# Questions and answers on a designed binder for a Phage Tail Protein X family protein

## Which surface does the binder cover?

The target is a Phage Tail Protein X family protein from Nocardiaceae. The binder, a small protein of three helices, covers a patch with two characters: a greasy area of leucine, phenylalanine, proline and alanine, and a rim of charged residues, acidic on one side and basic on the other.

Target sequence: MIKTHTVVAGDTLSAIAKRFYGQAALFDLIAAASGVRDPDLIQIGMVLIIPEVSRKHTVVDGETLSGLAGHFYHPQNSHLFPLIAAANGISDPDEIQTGQVLIIPGIVYKVVSGDTLSKLAKRFYGDETLFPLIADANEIANPDVIRVGQELIIPRRARR

Starting binder sequence: SLTPSQERVYERAKDLFKQAKKNGDRVLLFALIMHLHFMKGKSKDTKFSELLDMVEKALEELEQ

Structure prediction before any mutation:
């Protein structure tokens, strides 16, 4: 699934990344997907590809940011709620309200020695067999070949 | 000085930082950095910026 954004006056990749992902630091993902070699050289009218790594969620009664982090990032990662708070400009994570629409950002992960996609899938989805979700989101043809220092997007867990 | 709500947020951030350091959890350190950047702009108090500096240093050390 491909989402696009046409550059307008005043755009920067980091501002666009903040808009679509809630995280300005993800501008490199847009640059890579769009074939932009120099992020500072985007031009008005340029069509950027926005990889789909984030989801909107409407708060229902009884939800907390910690619970949402556990749902979208796996229960063992419920303490990652500050990422959701940051992406949505939330000062007090305890003050979300029913009907509030939240951006649930993808996770940027830098590969270190000993990582494999299956270990990452176990950590972030609770299921090592879900490594293809990570491979597909990062266009990795050979899942056995990831490099130390490589930045990966961990998409939110797929549901129905 | 921090409001009561900000103080609760600050104390929770400190606890998460301790947990992230103990576990080498670079993703949690990054998530804290993002939120602390937002929070330091909400108060004249230096607590959030001081914590942010410590979290950034810890993340740099893990990435060496």
């Amino acid at each position: 699934m491909i989402k696009t954004h046409t550059v307008v006056a005043g755009d920067t990749l980091s501002a666009i990344a903040k808009r679509f992902y809630g995280q300005a630091a993800l501008f490199d993902l847009i640059a890579a997907a769009s074939g932009v070699r120099d992020p500072d050289l985007i031009q008005i009218g340029m069509v950027l590809i926005i990889p789909e790594v984030s989801r909107k969620h409407t708060v229902v009664d009884g939800e907390t940011l910690s619970g949402l982090a556990g749902h979208f990032y796996h229960p063992q990662n419920s303490h990652l709620f500050p990422l959701i708070a940051a992406a949505n400009g939330i000062s007090d994570p305890d003050e979300i309200q029913t009907g509030q629409v939240l951006i649930i950002p993808g996770i940027v992960y830098k590969v270190v020695s000993g990582d494999t996609l299956s270990k990452l899938a176990k950590r972030f989805y609770g299921d090592e067999t879900l490594f293809p979700l990570i491979a597909d989101a990062n266009e990795i043809a050979n899942p056995d070949v990831i490099r130390v220092g490589q930045e990966l997007i961990i998409p939110r867990r797929a549901r129905r | 000085s921090l409001t009561p709500s900000q103080e609760r947020v600050y104390e929770r951030a400190k606890d998460l930082f301790k947990q992230a350091k103990k576990n080498g959890d670079r993703v949690l350190l990054f998530a804290l950095i993002m939120h602390l950047h937002f929070m330091k702009g909400k108060s004249k108090d230096t607590k959030f910026s001081e914590l942010l500096d410590m979290v950034e240093k810890a993340l740099e050390e893990l990435e060496q």

On the binder's first helix, Arg8 and Arg12 form salt bridges with the target's acidic loop (Asp92, Asp94), while Leu16 packs on the target's Phe81 and Pro82. The second helix supplies most of the greasy contact, from Val27 to Met39. Binder Asp25 and Glu63 pair with the target's Arg123 and Lys110.

Every structure and every binding outcome here is computed; none is measured. Each round tests substitutions on the parent, the best design so far. Every round combines several, so no single substitution can be given sole credit or blame.

## Val9Tyr + Leu16Asn

Does Val9Tyr + Leu16Asn on the binder help or hurt?

Prediction: Hurts, by a large margin; the starting design remains the parent. Binder Val9 packs on the target's Asp92, whereas Tyr9 packs on Pro93 instead. Leu16 packs on the target's Phe81 and Pro82, but Asn16 makes only slight contact with them. Binder His35 also loses Pro93. A likely factor is that polar asparagine suits this greasy spot less well than leucine.

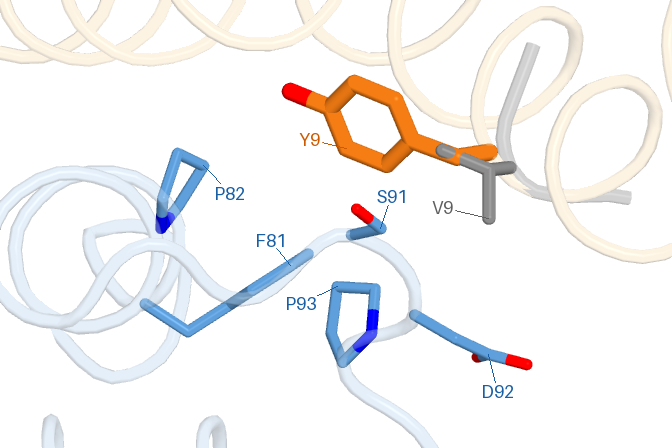
Close-up of Val9Tyr, with the old side chain gray, the new one orange and the target's residues, including Asp92 and Pro93, blue. The close-ups each come from a single predicted structure, whose polar contacts are dashed; the text goes by what most predictions agree on, which may be fewer bonds.

## Leu16Glu + Leu28Ala + His35Gln

Good or bad for binding: Leu16Glu + Leu28Ala + His35Gln?

Prediction: Bad; the parent is unchanged. Binder Glu16 and Ala28 only graze the target where the two leucines packed, on Phe81 and Pro82 and on His79 and Leu80. His35 packs on the target's Ala85, Ala86 and Pro93 and hydrogen-bonds to the backbone of Ile90; Gln35 keeps none of this and packs on Pro82. The shared theme is probably lost greasy contact.

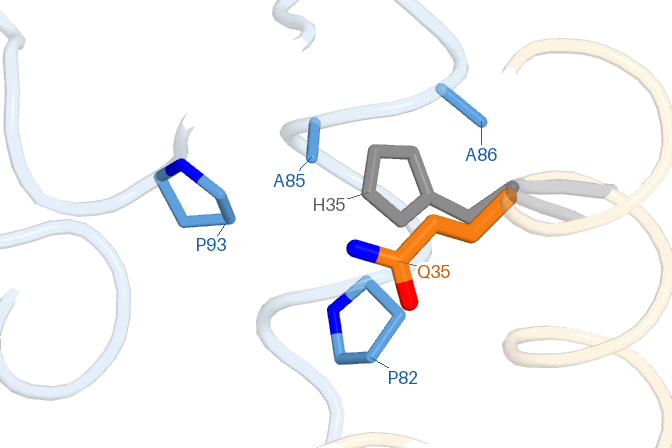
Close-up of His35Gln, the old binder laid onto the new pose, with the target's Pro82, Ala85, Ala86 and Pro93.

## Val27Thr + Glu63Ile

How does the Val27Thr + Glu63Ile variant fare against the target compared with the parent?

Prediction: It fares worse, and the parent stays. Binder Val27 packs on the target's Leu80, Ile107, Tyr109 and Phe124; Thr27 keeps only Leu80 and Phe124. Glu63 forms a salt bridge with the target's Lys110, while Ile63 merely packs on it. Losing a negative charge opposite a lysine plausibly costs affinity, though the round cannot separate the two changes.

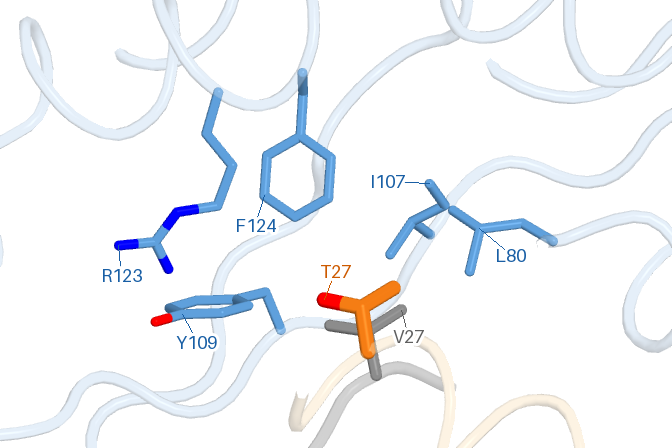
Close-up of Val27Thr, with the target's Leu80, Ile107, Tyr109, Arg123 and Phe124.

## Ala31Leu + Met39Leu + Lys42Glu

Rate Ala31Leu + Met39Leu + Lys42Glu as positive, negative or null for affinity.

Prediction: Negative, most likely, and strongly so; the parent holds. In the parent, binder Ala31 packs on the target's Pro82 and Leu83, Met39 packs on Ser91, and Lys42 touches Ser91 lightly. The model finds no reliable placement for the variant, so its new contacts cannot be read. Leucine's extra bulk at position 31 may be hard to fit, but that is only an inference.

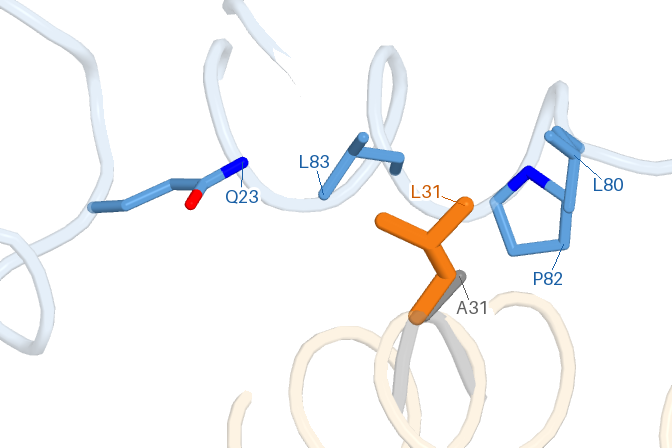
Close-up of Ala31Leu, the variant laid onto the earlier design's pose, with the target's Gln23, Leu80, Pro82 and Leu83.

## Arg26Lys + Leu28Phe + His35Gln

Could Arg26Lys + Leu28Phe + His35Gln boost binding to the target?

Prediction: No, it likely reduces binding greatly, and the parent is kept. Binder Arg26 packs on the target's Tyr109 and Val112, and hydrogen-bonds to Tyr109 and to the backbone of Lys110. Leu28 packs on His79 and Leu80, and His35 sits among Ala85, Ala86 and Pro93. With no dependable pose for the variant, the contacts cannot show which replacement matters most.

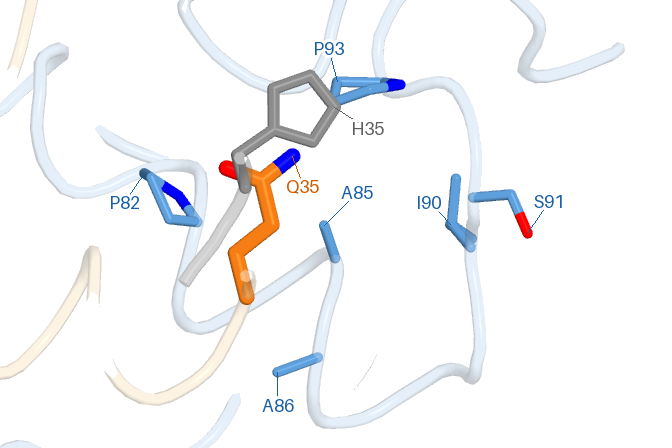
Close-up of His35Gln, with the target's Pro82, Ala85, Ala86, Ile90, Ser91 and Pro93.

## Arg8Gln + Leu28Met + Leu32Tyr

Does Arg8Gln + Leu28Met + Leu32Tyr help or hurt?

Prediction: Hurts, by a wide margin; the parent does not change. Binder Arg8 forms salt bridges with the target's Asp92 and Asp94. Leu28 packs on His79 and Leu80, while Leu32 only skims Pro82. The variant's position is too uncertain to interpret. One probable cost is charge: neutral glutamine cannot form arginine's salt bridges with the acidic loop.

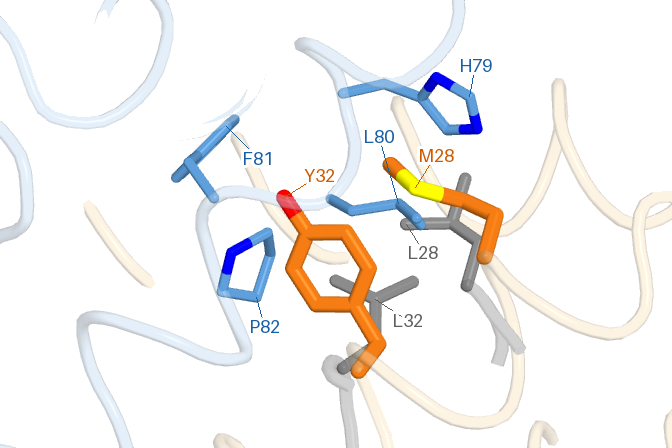
Close-up of Leu28Met and Leu32Tyr, with the target's His79, Leu80, Phe81 and Pro82.

## Phe30Asn + Ala31Lys + His35Lys

Good or bad for binding: Phe30Asn + Ala31Lys + His35Lys?

Prediction: Bad, by a large margin, leaving the parent in place. Binder Phe30 has no lasting target contact here, but Ala31 packs on the target's Pro82 and Leu83, and His35 packs on Ala85, Ala86 and Pro93. The variant's pose is unresolved. Placing two charged lysines over this largely nonpolar area is a plausible reason for the loss.

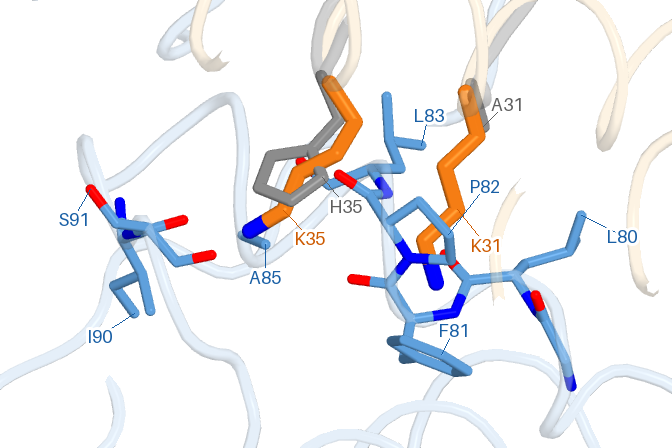
Close-up of His35Lys and Ala31Lys, the variant laid onto the earlier design's pose, with target residues including Pro82, Leu83, Ala85 and Ile90.

## Arg8Lys + Asp25Gln

How does the Arg8Lys + Asp25Gln variant fare beside the parent?

Prediction: It fares far worse, so the parent remains. Binder Lys8 retains the salt bridges with the target's Asp92 and Asp94. Gln25, however, loses Asp25's salt bridge with the target's Arg123 and only brushes His79. The missing negative charge is the clearest difference, and may contribute to the drop.

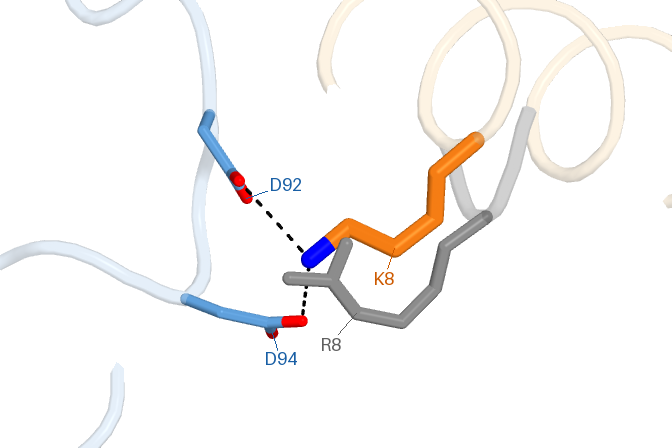
Close-up of Arg8Lys, with the target's Asp92 and Asp94.

## Leu32Phe + Met39Gln

Rate Leu32Phe + Met39Gln as positive, negative or null for affinity.

Prediction: Negative, most likely, with a large drop; the parent is retained. Binder Leu32 has only marginal contact with the target's Pro82, and Met39 packs on Ser91. No trustworthy pose emerges for the variant. These modest starting contacts do not explain so large a fall.

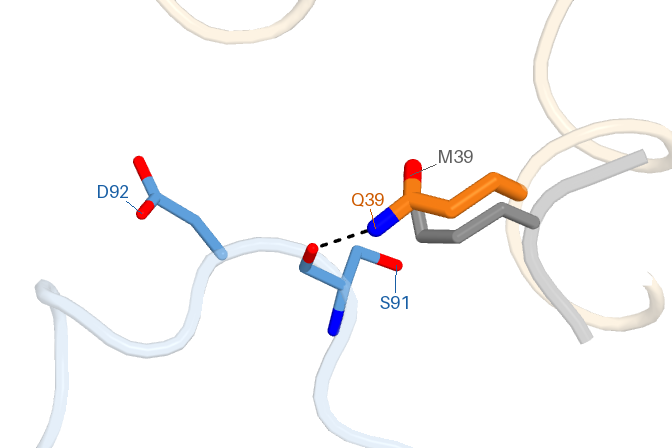
Close-up of Met39Gln, with the target's Ser91 and Asp92.

## Val9Tyr + His35Ser

Could Val9Tyr + His35Ser boost binding?

Prediction: No, it likely reduces binding, and the parent stands. Binder Tyr9 again packs on the target's Pro93 rather than Asp92. Ser35 packs on Pro82 but gives up Ala85, Ala86, Pro93 and the hydrogen bond to the backbone of Ile90. Serine is probably too small to replace histidine's broad contact. Nearby, binder Ala31 loses Pro82 while Phe30 gains Val108.

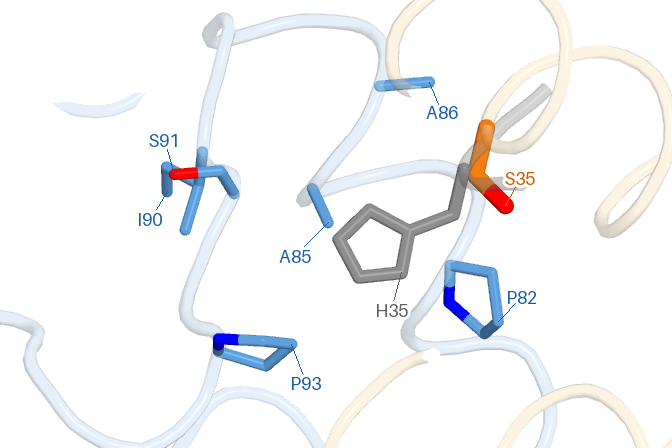
Close-up of His35Ser, with the target's Pro82, Ala85, Ala86, Ile90, Ser91 and Pro93.

## Leu32Ile + Phe38His + Met39Thr

Does Leu32Ile + Phe38His + Met39Thr help or hurt?

Prediction: Hurts; the parent is still the starting design. Binder Phe38 packs on the target's Gly89, Ile90 and Ser91. His38 instead packs on Ala86, with hydrogen bonds to Asp28 and the backbone of Ala86. Ile32 touches Pro82 as lightly as Leu32 did, and Thr39 still packs on Ser91. The new polar contacts apparently do not repay the lost aromatic packing.

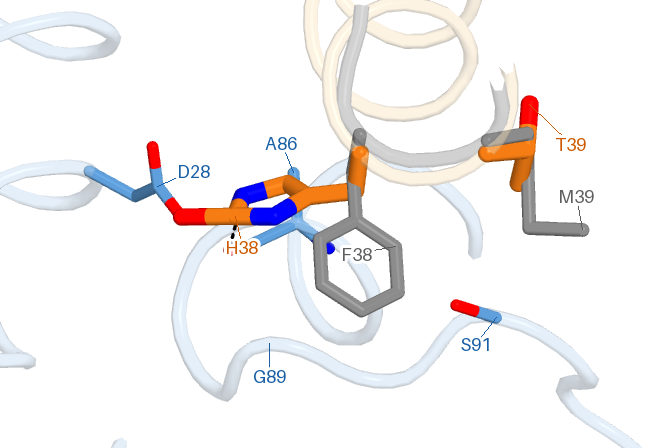
Close-up of Phe38His and Met39Thr, the old binder laid onto the new pose, with the target's Asp28, Ala86, Gly89 and Ser91.

## Ser5Lys + Glu56Lys

Good or bad for binding: Ser5Lys + Glu56Lys?

Prediction: Good; this variant becomes the new parent, and both substitutions carry forward. Binder Ser5 hydrogen-bonds to the target's Asp92. Lys5 exchanges that for packing and a salt bridge with Glu95. Position 56 has no steady target contact before or after. A positive side chain facing an acidic loop is a reasonable explanation, though the contribution of Lys56 is not isolated.

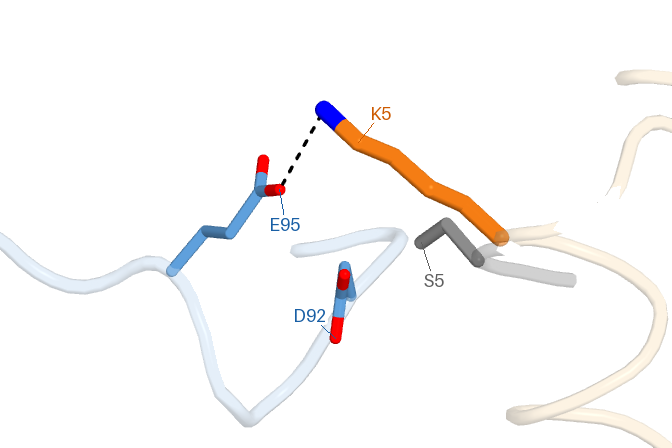
Close-up of Ser5Lys, with the target's Asp92 and Glu95.

## Leu28Thr + Phe30Leu

How does the Leu28Thr + Phe30Leu variant fare against the new parent?

Prediction: It fares worse and is not carried forward. Binder Thr28 gains a hydrogen bond to the target's His79 but loses packing on Leu80. In this parent Phe30 packs on the target's Asp28 and Leu83; Leu30 only lightly meets Ala32 and Val108. Binder Arg26 also loses its hydrogen bond to Tyr109. Reduced nonpolar contact probably outweighs the one gained bond.

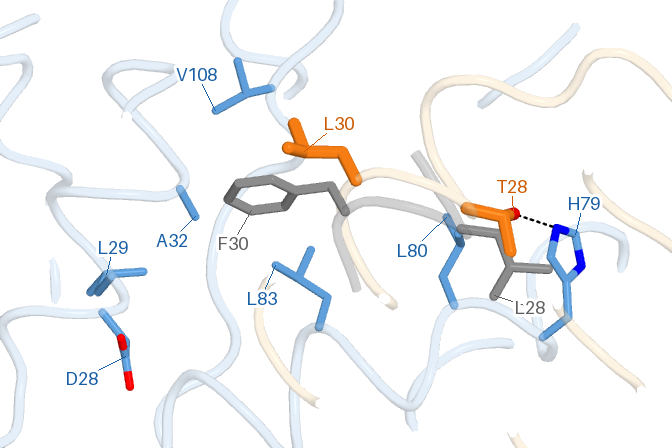
Close-up of Phe30Leu and Leu28Thr, with target residues including Asp28, His79, Leu80 and Leu83.

## Asp25Glu + Met34His + Phe38Arg

Rate Asp25Glu + Met34His + Phe38Arg as positive, negative or null for affinity.

Prediction: Negative, most likely, and by a large amount; the Lys5 and Lys56 design remains the parent. There, binder Asp25 hydrogen-bonds to the target's His79 and bridges to Arg123, Met34 packs on Leu26, and Phe38 packs on Gly89, Ile90 and Ser91. The variant has no clear placement. Replacing greasy Phe38 with charged arginine may be part of the problem.

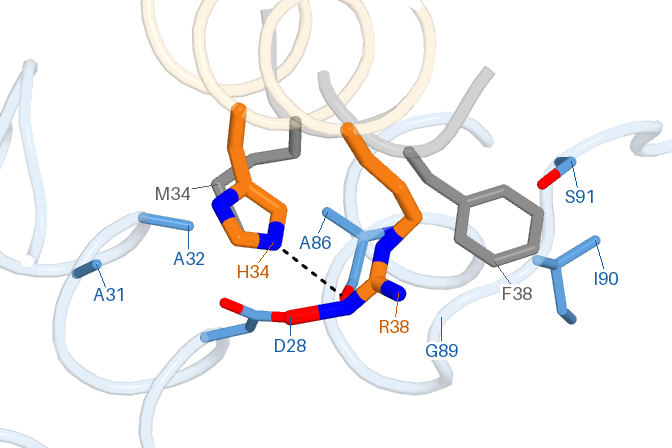
Close-up of Met34His and Phe38Arg, with target residues including Ala86, Gly89, Ile90 and Ser91.

## Arg12Lys + Leu28Glu + Ala31Ile

Could Arg12Lys + Leu28Glu + Ala31Ile boost binding?

Prediction: No, it likely reduces binding sharply; the parent is unchanged. Binder Arg12 packs on the target's Phe81 and bridges to Asp94. Leu28 packs on His79 and Leu80, and Ala31 on Pro82 and Leu83. The variant's contacts are unreadable for want of a firm pose. A charged glutamate in leucine's nonpolar place is one plausible liability.

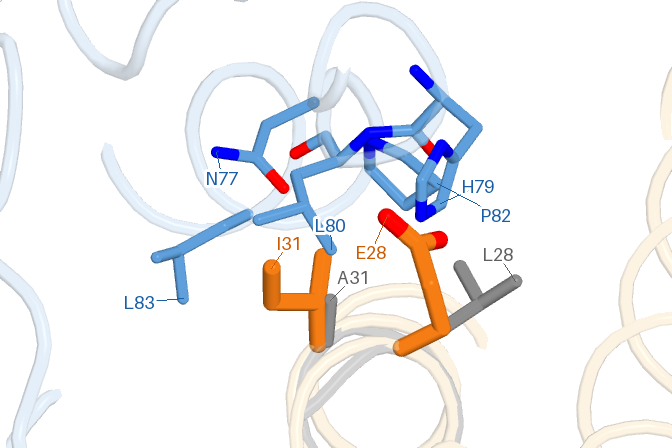
Close-up of Ala31Ile and Leu28Glu, the variant laid onto the earlier design's pose, with the target's Asn77, His79, Leu80, Pro82 and Leu83.

## Arg12Lys + Asp25Glu + Leu28Ile

Does Arg12Lys + Asp25Glu + Leu28Ile help or hurt?

Prediction: Hurts, and heavily; the parent keeps its place. All three substitutions preserve the general character of the side chain: positive, negative and greasy. The parent's contacts are binder Arg12 with the target's Phe81 and Asp94, Asp25 with His79 and Arg123, and Leu28 with His79 and Leu80. Without a reliable variant pose, the cause stays open; shape may matter as well as charge.

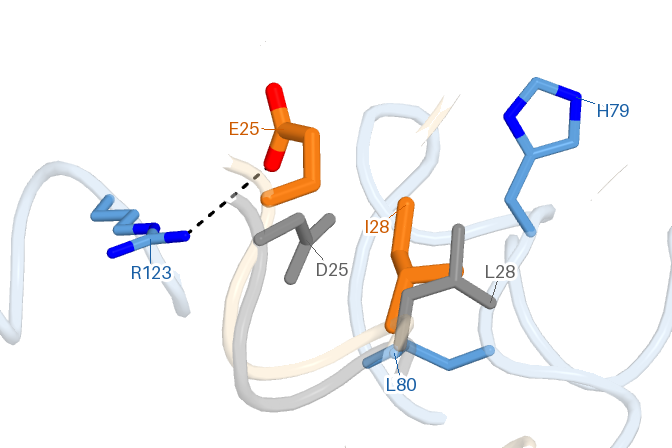
Close-up of Leu28Ile and Asp25Glu, with the target's His79, Leu80 and Arg123.

## Gln19Tyr + Glu63Asp

Good or bad for binding: Gln19Tyr + Glu63Asp?

Prediction: Bad, by a large margin, so the parent stays. Yet binder Tyr19 touches the target's His79 as faintly as Gln19 did, and Asp63 keeps both packing and a salt bridge with Lys110. The one listed loss is binder Arg26's hydrogen bond to Tyr109. These contacts do not adequately explain the size of the drop.

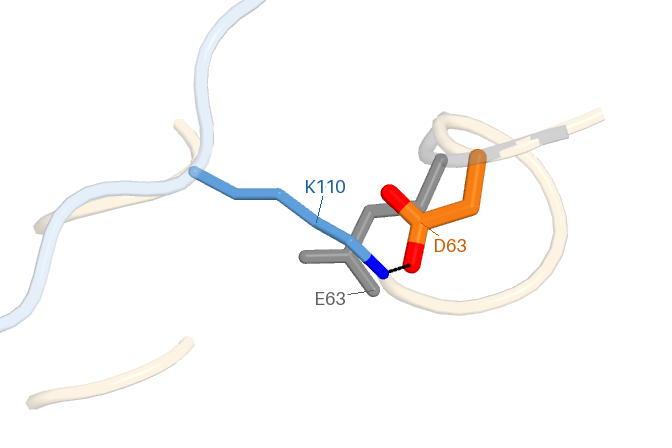
Close-up of Glu63Asp, with the target's Lys110.

## Phe30Lys + His35Trp + Lys42Gln

How does the Phe30Lys + His35Trp + Lys42Gln variant fare beside the parent?

Prediction: It fares better and becomes the new parent. Binder Trp35 keeps His35's packing on the target's Pro82, Ala85, Ala86 and Pro93 and its hydrogen bond to the backbone of Ile90, and adds Phe81. Lys30 gives up Asp28 and Leu83 for slight contact with Lys110; Gln42 loses a faint touch on Ser91. Tryptophan's larger aromatic surface probably helps, but the three effects are not separated.

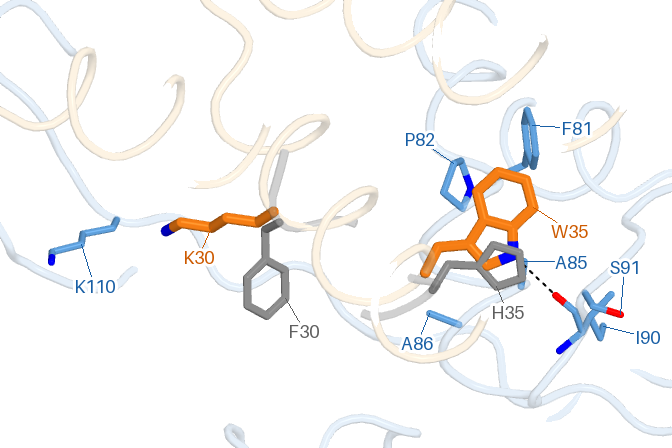
Close-up of His35Trp and Phe30Lys, with target residues including Phe81, Pro82, Ala85, Ala86, Ile90 and Lys110.

## Which design is best overall?

The best design carries Ser5Lys, Glu56Lys, Phe30Lys, His35Trp and Lys42Gln, and is predicted to bind far better than the starting design.

Final binder sequence: SLTPKQERVYERAKDLFKQAKKNGDRVLLKALIMWLHFMKGQSKDTKFSELLDMVKKALEELEQ

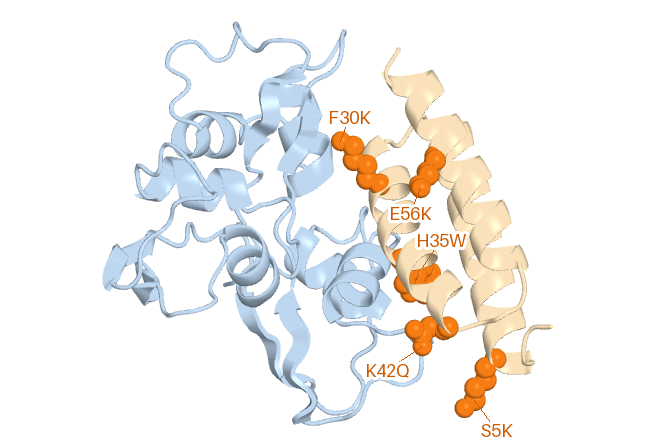
The whole final complex, with the target pale blue, the binder pale orange and the side chains that differ from the start shown as orange spheres.

## What does this target want from a binder?

The predictions favor a greasy second helix. Binder position 35 is central: it reaches the target's Pro82, Ala85, Ala86 and Pro93, and a broad aromatic that also hydrogen-bonds to the backbone of Ile90 looks best. Glutamine, serine and lysine there all appear in losing combinations. Leucine at 16 and 28, valine at 27, small alanine at 31 and phenylalanine at 38 are worth keeping, since every replacement tried at these positions came in a variant that fared worse.

Around the edge, the predictions favor matching charge. Positive side chains at binder positions 5, 8 and 12 suit the target's Asp92, Asp94 and Glu95. Negative ones at 25 and 63 suit Arg123 and Lys110. Keeping the charge is no guarantee, however: rounds with Arg8Lys, Arg12Lys, Asp25Glu or Glu63Asp all lost, always alongside other changes.

The predictions advise against polar or charged side chains in the greasy center, and against assuming that a similar residue will do. Position 30 is less clear: asparagine and leucine appear in losing variants and lysine in a winning one, so its own effect remains unsettled.